The target was 2-C-methyl-D-erythritol 4-phosphate cytidylyltransferase from an Acholeplasmataceae bacterium.

Target sequence: MFDVVLLMAGRGTRTGLDYNKVLYKINNKPIFRYSLDTFLEIEECNRIVLVINPEEEAEIKSLISDVNLKKIKIVSGGNMRQDSVYNGIIECNSEVALIHDAARPLITKGIILNVYRKTLVYSAAVTAIKTIDTIKELRDGKLITLDREKLYNIQTPQGVNLDKFKNAHLKAKDEKFYSTDDVSLLEKYYNISPTIVEGSIYNFKVTTSFDLEIMKKLLEE

Starting minibinder, the first template: MSVAEIERVIRRLEDLLADVERRYRAARARGENTDELEAQMRTVEHAIRAFRILREERREEERQ

Backbone model:
């Protein structure tokens, strides 16, 4: 069994111009519901923790009114992604937790289950795809081409051993250490290197208004 | 995804690229800033390239 932390708060910006794109509807269905419904169809999925912007709570509750809420918990996000993840995992109680961006609506059951299974064996797994672009490092005013056969673009879900991950978060809080990705805390405090699970170019993250146009094209029919 | 499904996605993205290109040409003709439209074209071109790579991988799997 695994639990899910579904991150829906984004950056939590108050620019007034930002609309939370996970609430945008395609085919009369909010973006976040695409992945939520996929997780709800998986027998191995126990608890789903929705990490939200509290200002959006009433809207989100109305958008899940048709869902059996026995599996669902709602919590507020924190200031940083790492805090939002922590607020989610403290509501989890399975051996494995998966961390997923609600802005990735096209995640598949196959990838989710592969991340779960690899996490059971290796204590950490990440969804990733090989980089298809040429990547250059700027060093001392010169561009250095990196070997893209060794480069991956990280996606979600990311799978973690729940107890170790909770402890790693507590150690990070004590040290005031913030990481750029979820599983790096397990690398730092437990020397656990995540295994790679093959992702999909279909599993992209909606980050801009134009990404919604692309997502509509992927979802036509 | 099957090869046929991938091909349908590619065609839809090609149609989107054509639409963004048309918007770019209109904005250029009006002397408007085109930086965002140029970025959008690059984004769609990148997506098309990624799906063409996926299509070839699936074609190879179907031959085996």
């Amino acid at each position: 069994m695994f639990d899910v932390v579904l991150l829906m708060a984004g950056r939590g910006t108050r620019t007034g111009l930002d609309y939370n794109k996970v609430l945008y509807k395609i085919n009369n269905k909010p973006i976040f519901r695409y992945s939520l419904d996929t997780f709800l169809e998986i027998e191995e999925c126990n608890r789903i923790v929705l990490v939200i912007n509290p200002e959006e709570e009433a809207e989100i509750k109305s958008l899940i009114s048709d869902v059996n809420l026995k599996k669902i918990k709602i919590v507020s996000g924190g200031n940083m992604r790492q805090d939002s993840v922590y607020n989610g995992i403290i509501e989890c109680n399975s051996e494995v937790a998966l961390i997923h961006d609600a802005a990735r609506p096209l995640i598949t059951k196959g990838i989710i289950l592969n991340v779960y299974r690899k996490t059971l064996v290796y204590s950490a797994a990440v969804t990733a795809i090989k980089t298809i672009d040429t990547i250059k490092e700027l060093r001392d005013g010169k561009l250095i081409t990196l070997d893209r056969e060794k480069l991956y673009n990280i996606q979600t879900p990311q799978g973690v051993n729940l107890d170790k991950f909770k402890n790693a978060h507590l150690k990070a809080k004590d040290e005031k250490f913030y990481s750029t990705d979820d599983v790096s805390l397990l690398e730092k405090y437990y020397n656990i290197s995540p295994t790679i699970v093959e992702g999909s170019i279909y599993n992209f993250k909606v980050t801009t208004s134009f990404d919604l146009e692309i997502m509509k094209k992927l979802l036509e029919e | 995804m099957s090869v046929a499904e991938i091909e349908r996605v590619i065609r839809r993205l090609e149609d989107l690229l054509a639409d963004v290109e048309r918007r770019y040409r209109a904005a250029r003709a009006r002397g408007e800033n085109t930086d965002e439209l140029e970025a959008q074209m690059r984004t769609v071109e990148h997506a098309i390239r990624a799906f063409r790579i996926l299509r070839e991988e699936r074609r190879e799997e179907e031959r085996q």

All structures, gains, losses and neutral effects described here were computed, not measured.

The first variant, F51V in the binder's second helix, was a far poorer predicted binder than the template. F51 had rested against target I201, Y202 and L218, and with valine the binder could not be placed reliably. Removing a large hydrophobic ring, with nothing to compensate, probably left this patch too thinly covered.

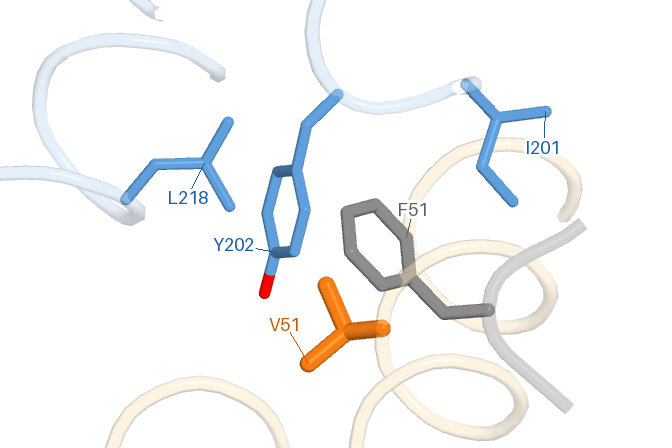
F51V beside target I201, Y202 and L218, with the old side chain in gray, the new one in orange and target residues in blue. Here and below, any dashes link polar atoms that lie close in one sampled model; the discussion ignores those that don't recur across predictions.

With F51Y, predicted affinity also fell sharply. Tyrosine kept the ring that had met target I201, Y202 and L218, yet no dependable binding mode emerged. Its hydroxyl may have been too bulky here, or too costly to bury without a hydrogen-bond partner.

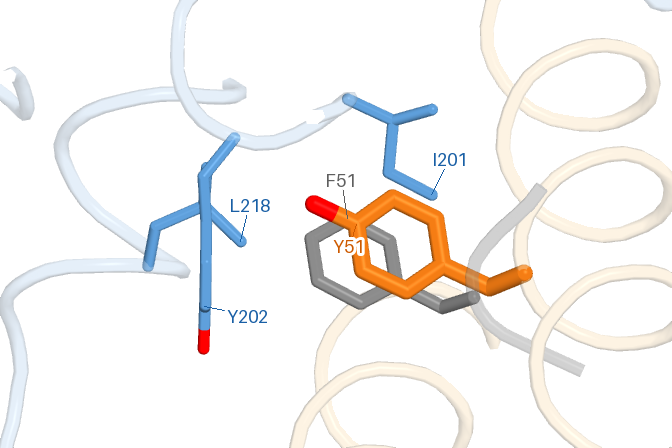
F51Y with target I201, Y202 and L218.

L13H, in the first helix, brought a large predicted loss. L13 had only grazed target I214 and K217, so its contacts did little to explain why the variant's placement became uncertain. A polar ring may have fitted badly at the edge of the interface or disturbed the binder's own packing.

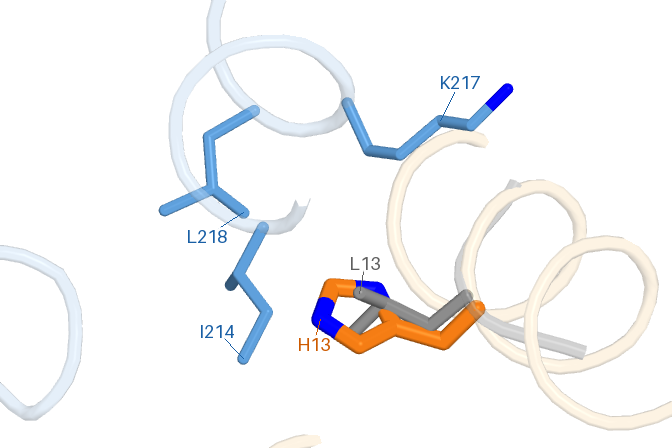
L13H superimposed on the template's pose, with target I214, K217 and L218.

A50E, in the second helix, weakened predicted binding. Alanine had touched target I201, and glutamate reached target I132 as well, while binder R12 lost its salt bridge to target E220. The wider contact may not have repaid the cost of setting a negative charge against hydrophobic isoleucines.

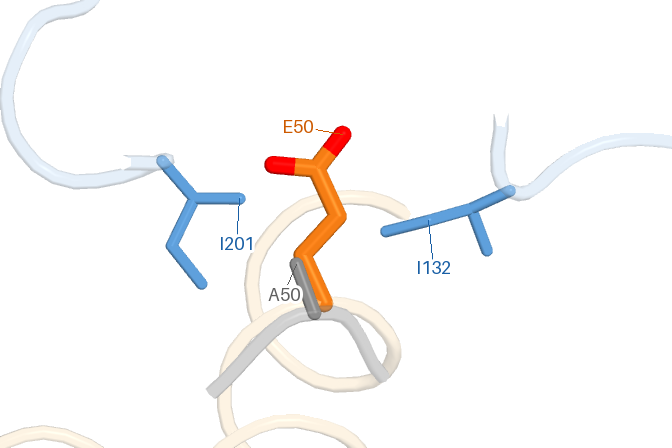
A50E with target I132 and I201.

Predicted affinity fell with H46V, one turn earlier on that helix. H46 had lain against target I132 and hydrogen-bonded to target D133, whereas valine merely brushed D133. Binder I53 also lost touch with target I132. The position seemed to need more reach than valine offered, and a polar group to answer the aspartate.

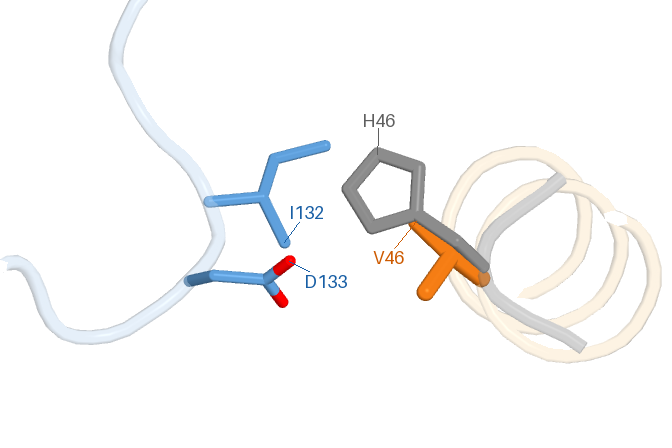
H46V with target I132 and D133.

V44R, also in the second helix, made predicted binding much weaker. V44 had sat against target F210, as had binder L16, V20, Q40 and T43. The variant gave no trustworthy complex, plausibly because a long, charged side chain could not fit into the close packing around that ring.

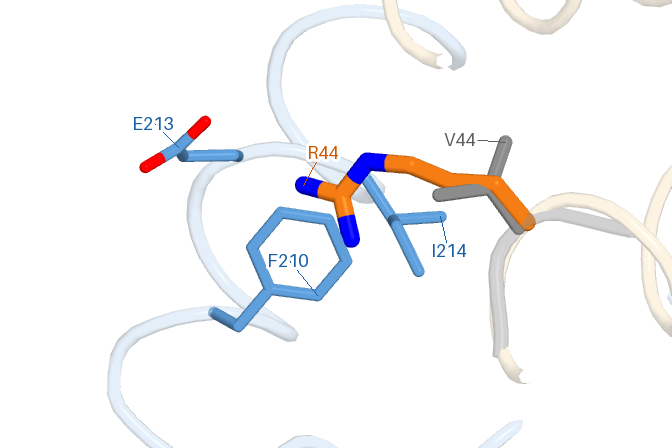
V44R overlaid on the template's pose, with target F210, E213 and I214.

The second-helix combination H46Y/A50L/F51I was a much poorer predicted binder. It replaced the histidine bonded to target D133, enlarged the residue beside target I201 and removed the ring lying on target I201, Y202 and L218. No new contacts could be assigned with confidence, and the loss could not be pinned on any one mutation.

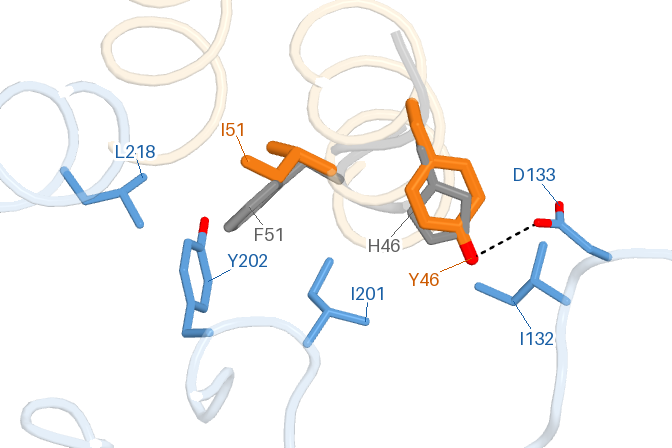
F51I and H46Y with target I132, D133, I201, Y202 and L218.

With R12V, in the first helix, predicted affinity rose, and this variant became the template. R12 had hydrogen-bonded to the backbone of target K217 and E220 and formed salt bridges with target E220 and E221. Valine instead nestled against target K217 and L218. Elsewhere, binder M1 left target Y202, binder F51 left target L218, and binder D19 came near the like-charged target E213. Hydrophobic contact with L218 may have helped, but the contacts did not readily explain the gain.

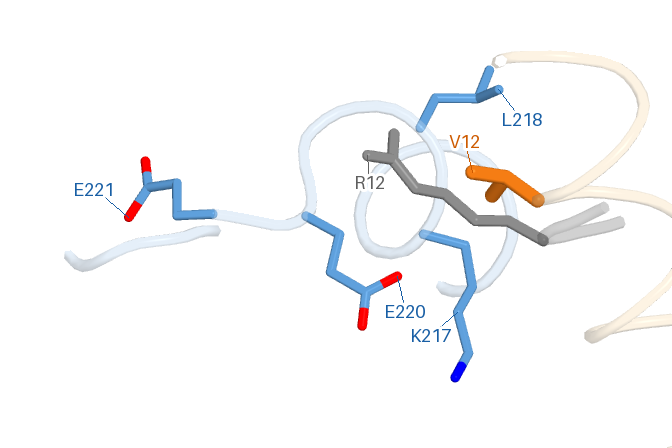
R12V with target K217, L218, E220 and E221.

V12R/A50Q/F51V/L54H, spanning both helices, gave a predicted gain and was carried forward as the template. The restored R12 recovered its backbone hydrogen bonds and its salt bridge to target E220. Q50 touched target I132 and I201, as glutamate had, but without a charge. V51 kept only target I201, while H54 traded leucine's contact with I201 for packing and a hydrogen bond with target Y202. Binder M1 also returned to Y202, and binder L13 settled against target K217, although binder R23 lost a salt bridge to target E213.

No single mutation could be credited. F51V, a large predicted loss on its own, was tolerated in this company, perhaps because H54 now engaged the tyrosine that F51 had covered.

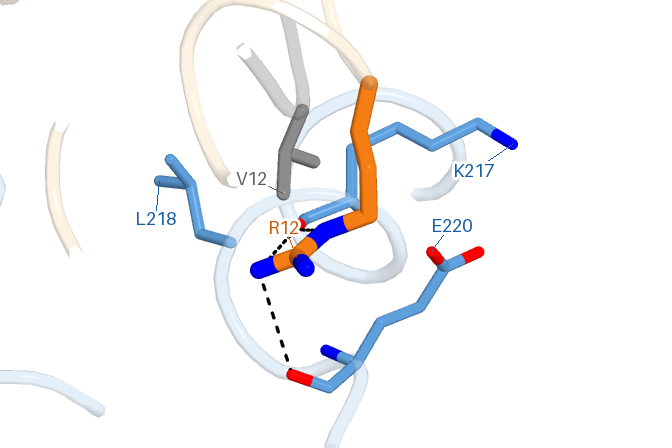
V12R with target K217, L218 and E220.

L16I, in the first helix, lowered predicted affinity steeply. L16 had lain among target F210, E213, I214 and K217, and isoleucine kept all but E213. Binder L13 slipped off target K217, while binder H54 picked up target I201. These shifts looked small for such a loss. Isoleucine branches closer to the backbone than leucine, so shape may have mattered as much as hydrophobicity.

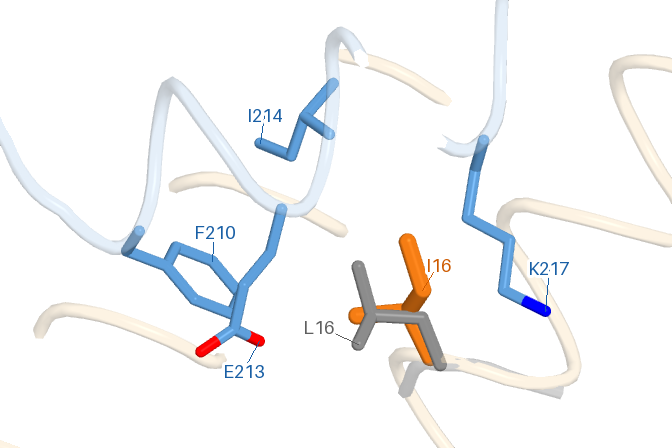
L16I with target F210, E213, I214 and K217.

The R12Y variant was a far poorer predicted binder. It gave up the arginine that had bonded to the backbone of target K217 and E220 and paired with the charge of E220, and its position on the target was unresolved. Since valine had done well here in an earlier template, the rigid bulk of the ring was a plausible part of the problem.

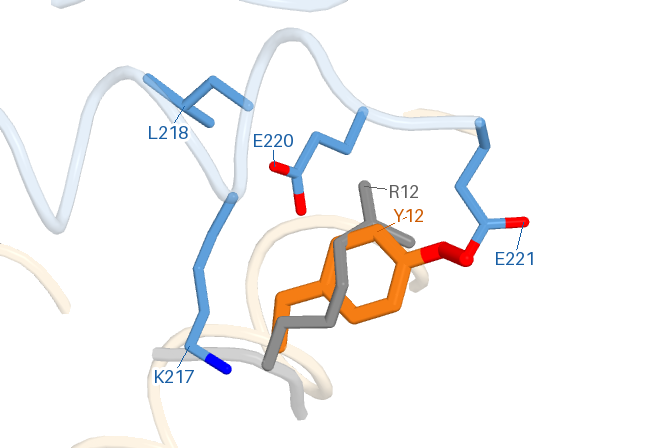
R12Y with target K217, L218, E220 and E221.

A47F, in the second helix, strengthened predicted binding and was adopted into the template. Alanine had made no consistent contact with the target, whereas phenylalanine reached target I201, Y202, F204, I214 and L218. Binder L13 lost its contact with target K217. The ring appeared to fill a vacant hydrophobic hollow, lined partly by residues that F51 had touched in the starting design.

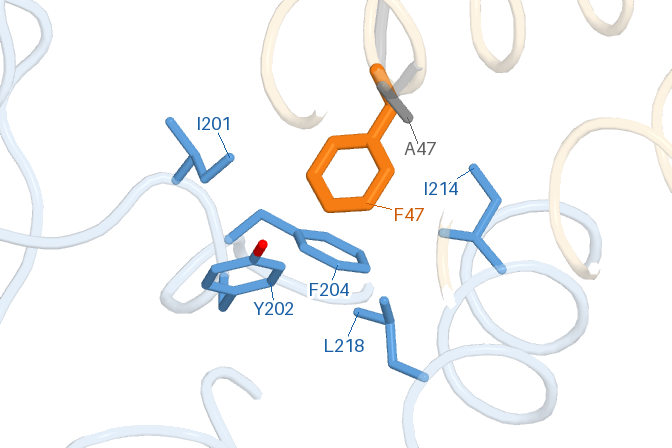
A47F with target I201, Y202, F204, I214 and L218.

H54L, a return to the starting residue, caused a large predicted loss. Leucine still leaned on target Y202 but could not hydrogen-bond to it. Binder R12 also lost its bond to the target K217 backbone and its salt bridge to E220, and binder H46 came away from target I132. New contacts from binder V9 to target Y202 and from binder R23 to target E213 did not compensate. In this template, the histidine's hydrogen bond may have helped hold the whole binder in register.

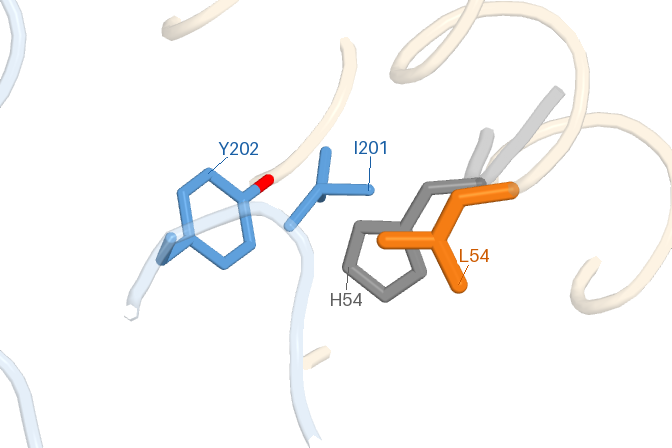
H54L with target I201 and Y202.

E36V, early in the second helix, left predicted affinity about the same, and the template was kept. Neither glutamate nor valine engaged the target consistently, which probably explained why exchanging a charge for a hydrophobic group mattered so little.

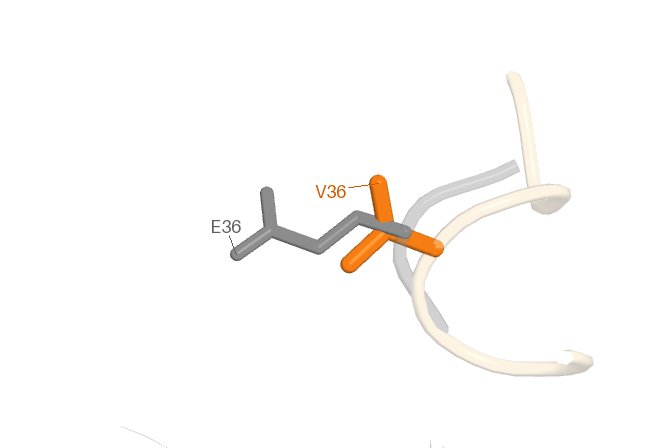
E36V, with no target residue near enough to be drawn.

R49Q, further along that helix, was roughly neutral for predicted binding and was not carried forward. R49 had formed a salt bridge with target D133, and glutamine made no lasting contact. That ion pair was apparently dispensable, perhaps because water competed for it or because binder H46 already gave D133 a partner.

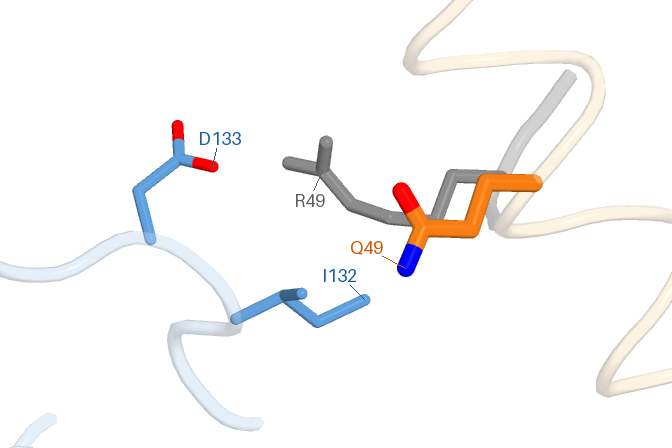
R49Q with target I132 and D133.

Predicted binding was far weaker with R12F. Phenylalanine touched target K217 but had none of arginine's hydrogen bonds or its salt bridge. Binder R8 gained a salt bridge to target E221 and binder V9 met target L218, but binder L16 lost target E213, I214 and K217. The ring seemed to have shifted the first helix, in keeping with the result for tyrosine.

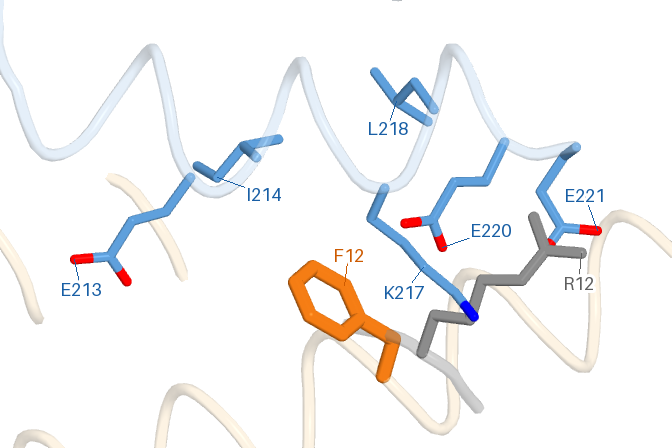
R12F with target E213, I214, K217, L218, E220 and E221.

R23K/V44A/H46K was a better predicted binder and became the template. Position 23, in the first helix, had no persistent target contact just before or after the mutation. In the second helix, A44 stayed against target F210 despite its smaller size. K46 kept the contact with target I132 and replaced histidine's hydrogen bond to target D133 with packing and a salt bridge. Lysine's hydrocarbon stem and charged tip plausibly suited these neighbors, although no variant tested H46K alone.

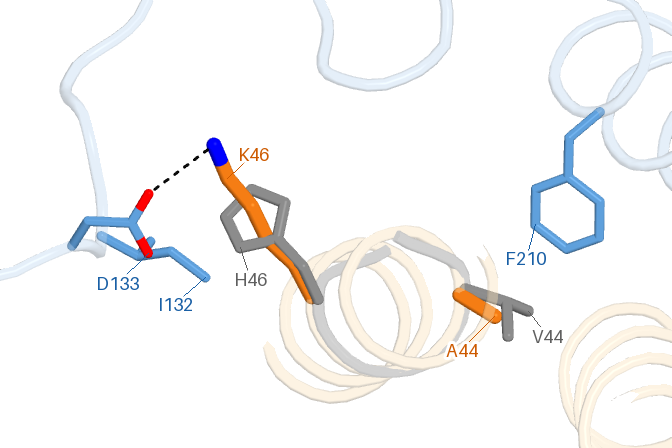
H46K and V44A with target I132, D133 and F210.

With L16H, predicted affinity dropped markedly. Histidine still met target F210, E213 and K217 but lost target I214, which binder L13 now touched. A flat, polar ring was probably a poor match for that hydrophobic side chain. Together with L16I, this suggested a site that favored both the shape and the nonpolar character of leucine.

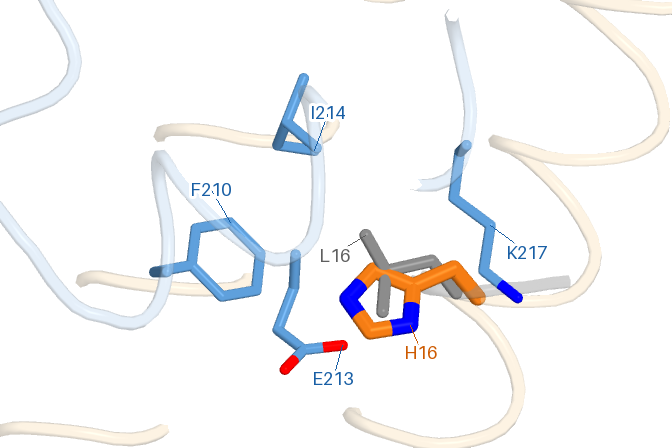
L16H with target F210, E213, I214 and K217.

The best design overall carried R23K/V44A/H46K/A47F/A50Q/F51V/L54H relative to the start. It was a far better predicted binder than the starting design, and its interface was modelled with confidence.

Final sequence: MSVAEIERVIRRLEDLLADVERKYRAARARGENTDELEAQMRTAEKFIRQVRIHREERREEERQ

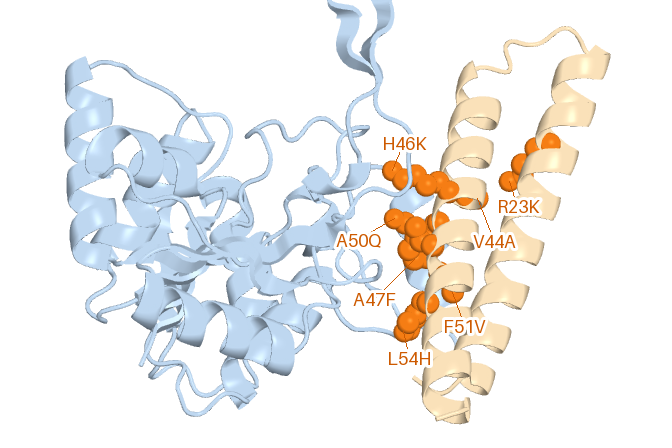
The whole final complex, with the target in pale blue, the binder in pale orange and the side chains that differ from the start as orange spheres.

Against this target, the predictions favored a hydrophobic center flanked by specific polar contacts. At the center, binder position 47 did better with a phenylalanine reaching target I201, Y202, F204, I214 and L218, and position 16 did best with leucine against target F210, E213, I214 and K217. A small nonpolar residue at binder position 44, alanine or valine, joined V20, Q40 and T43 around target F210.

On the flanks, the favored binder had a histidine at 54 to hydrogen-bond with target Y202, and a lysine or histidine at 46 to span target I132 and D133. Arginine at binder position 12 held the backbone of target K217 and E220, though valine was preferred in the starting background. Binder Q50 and V51 were supported only as part of a combination that included H54, while positions 36 and 49 were indifferent to the mutations tried.

The predictions argued against aromatic rings at binder position 12, histidine at 13 or 16, isoleucine at 16, arginine at 44, valine at 46 and glutamate at 50. They also disfavored tyrosine at 51, shrinking F51 with no other change, and returning to leucine at 54 once that ring was gone.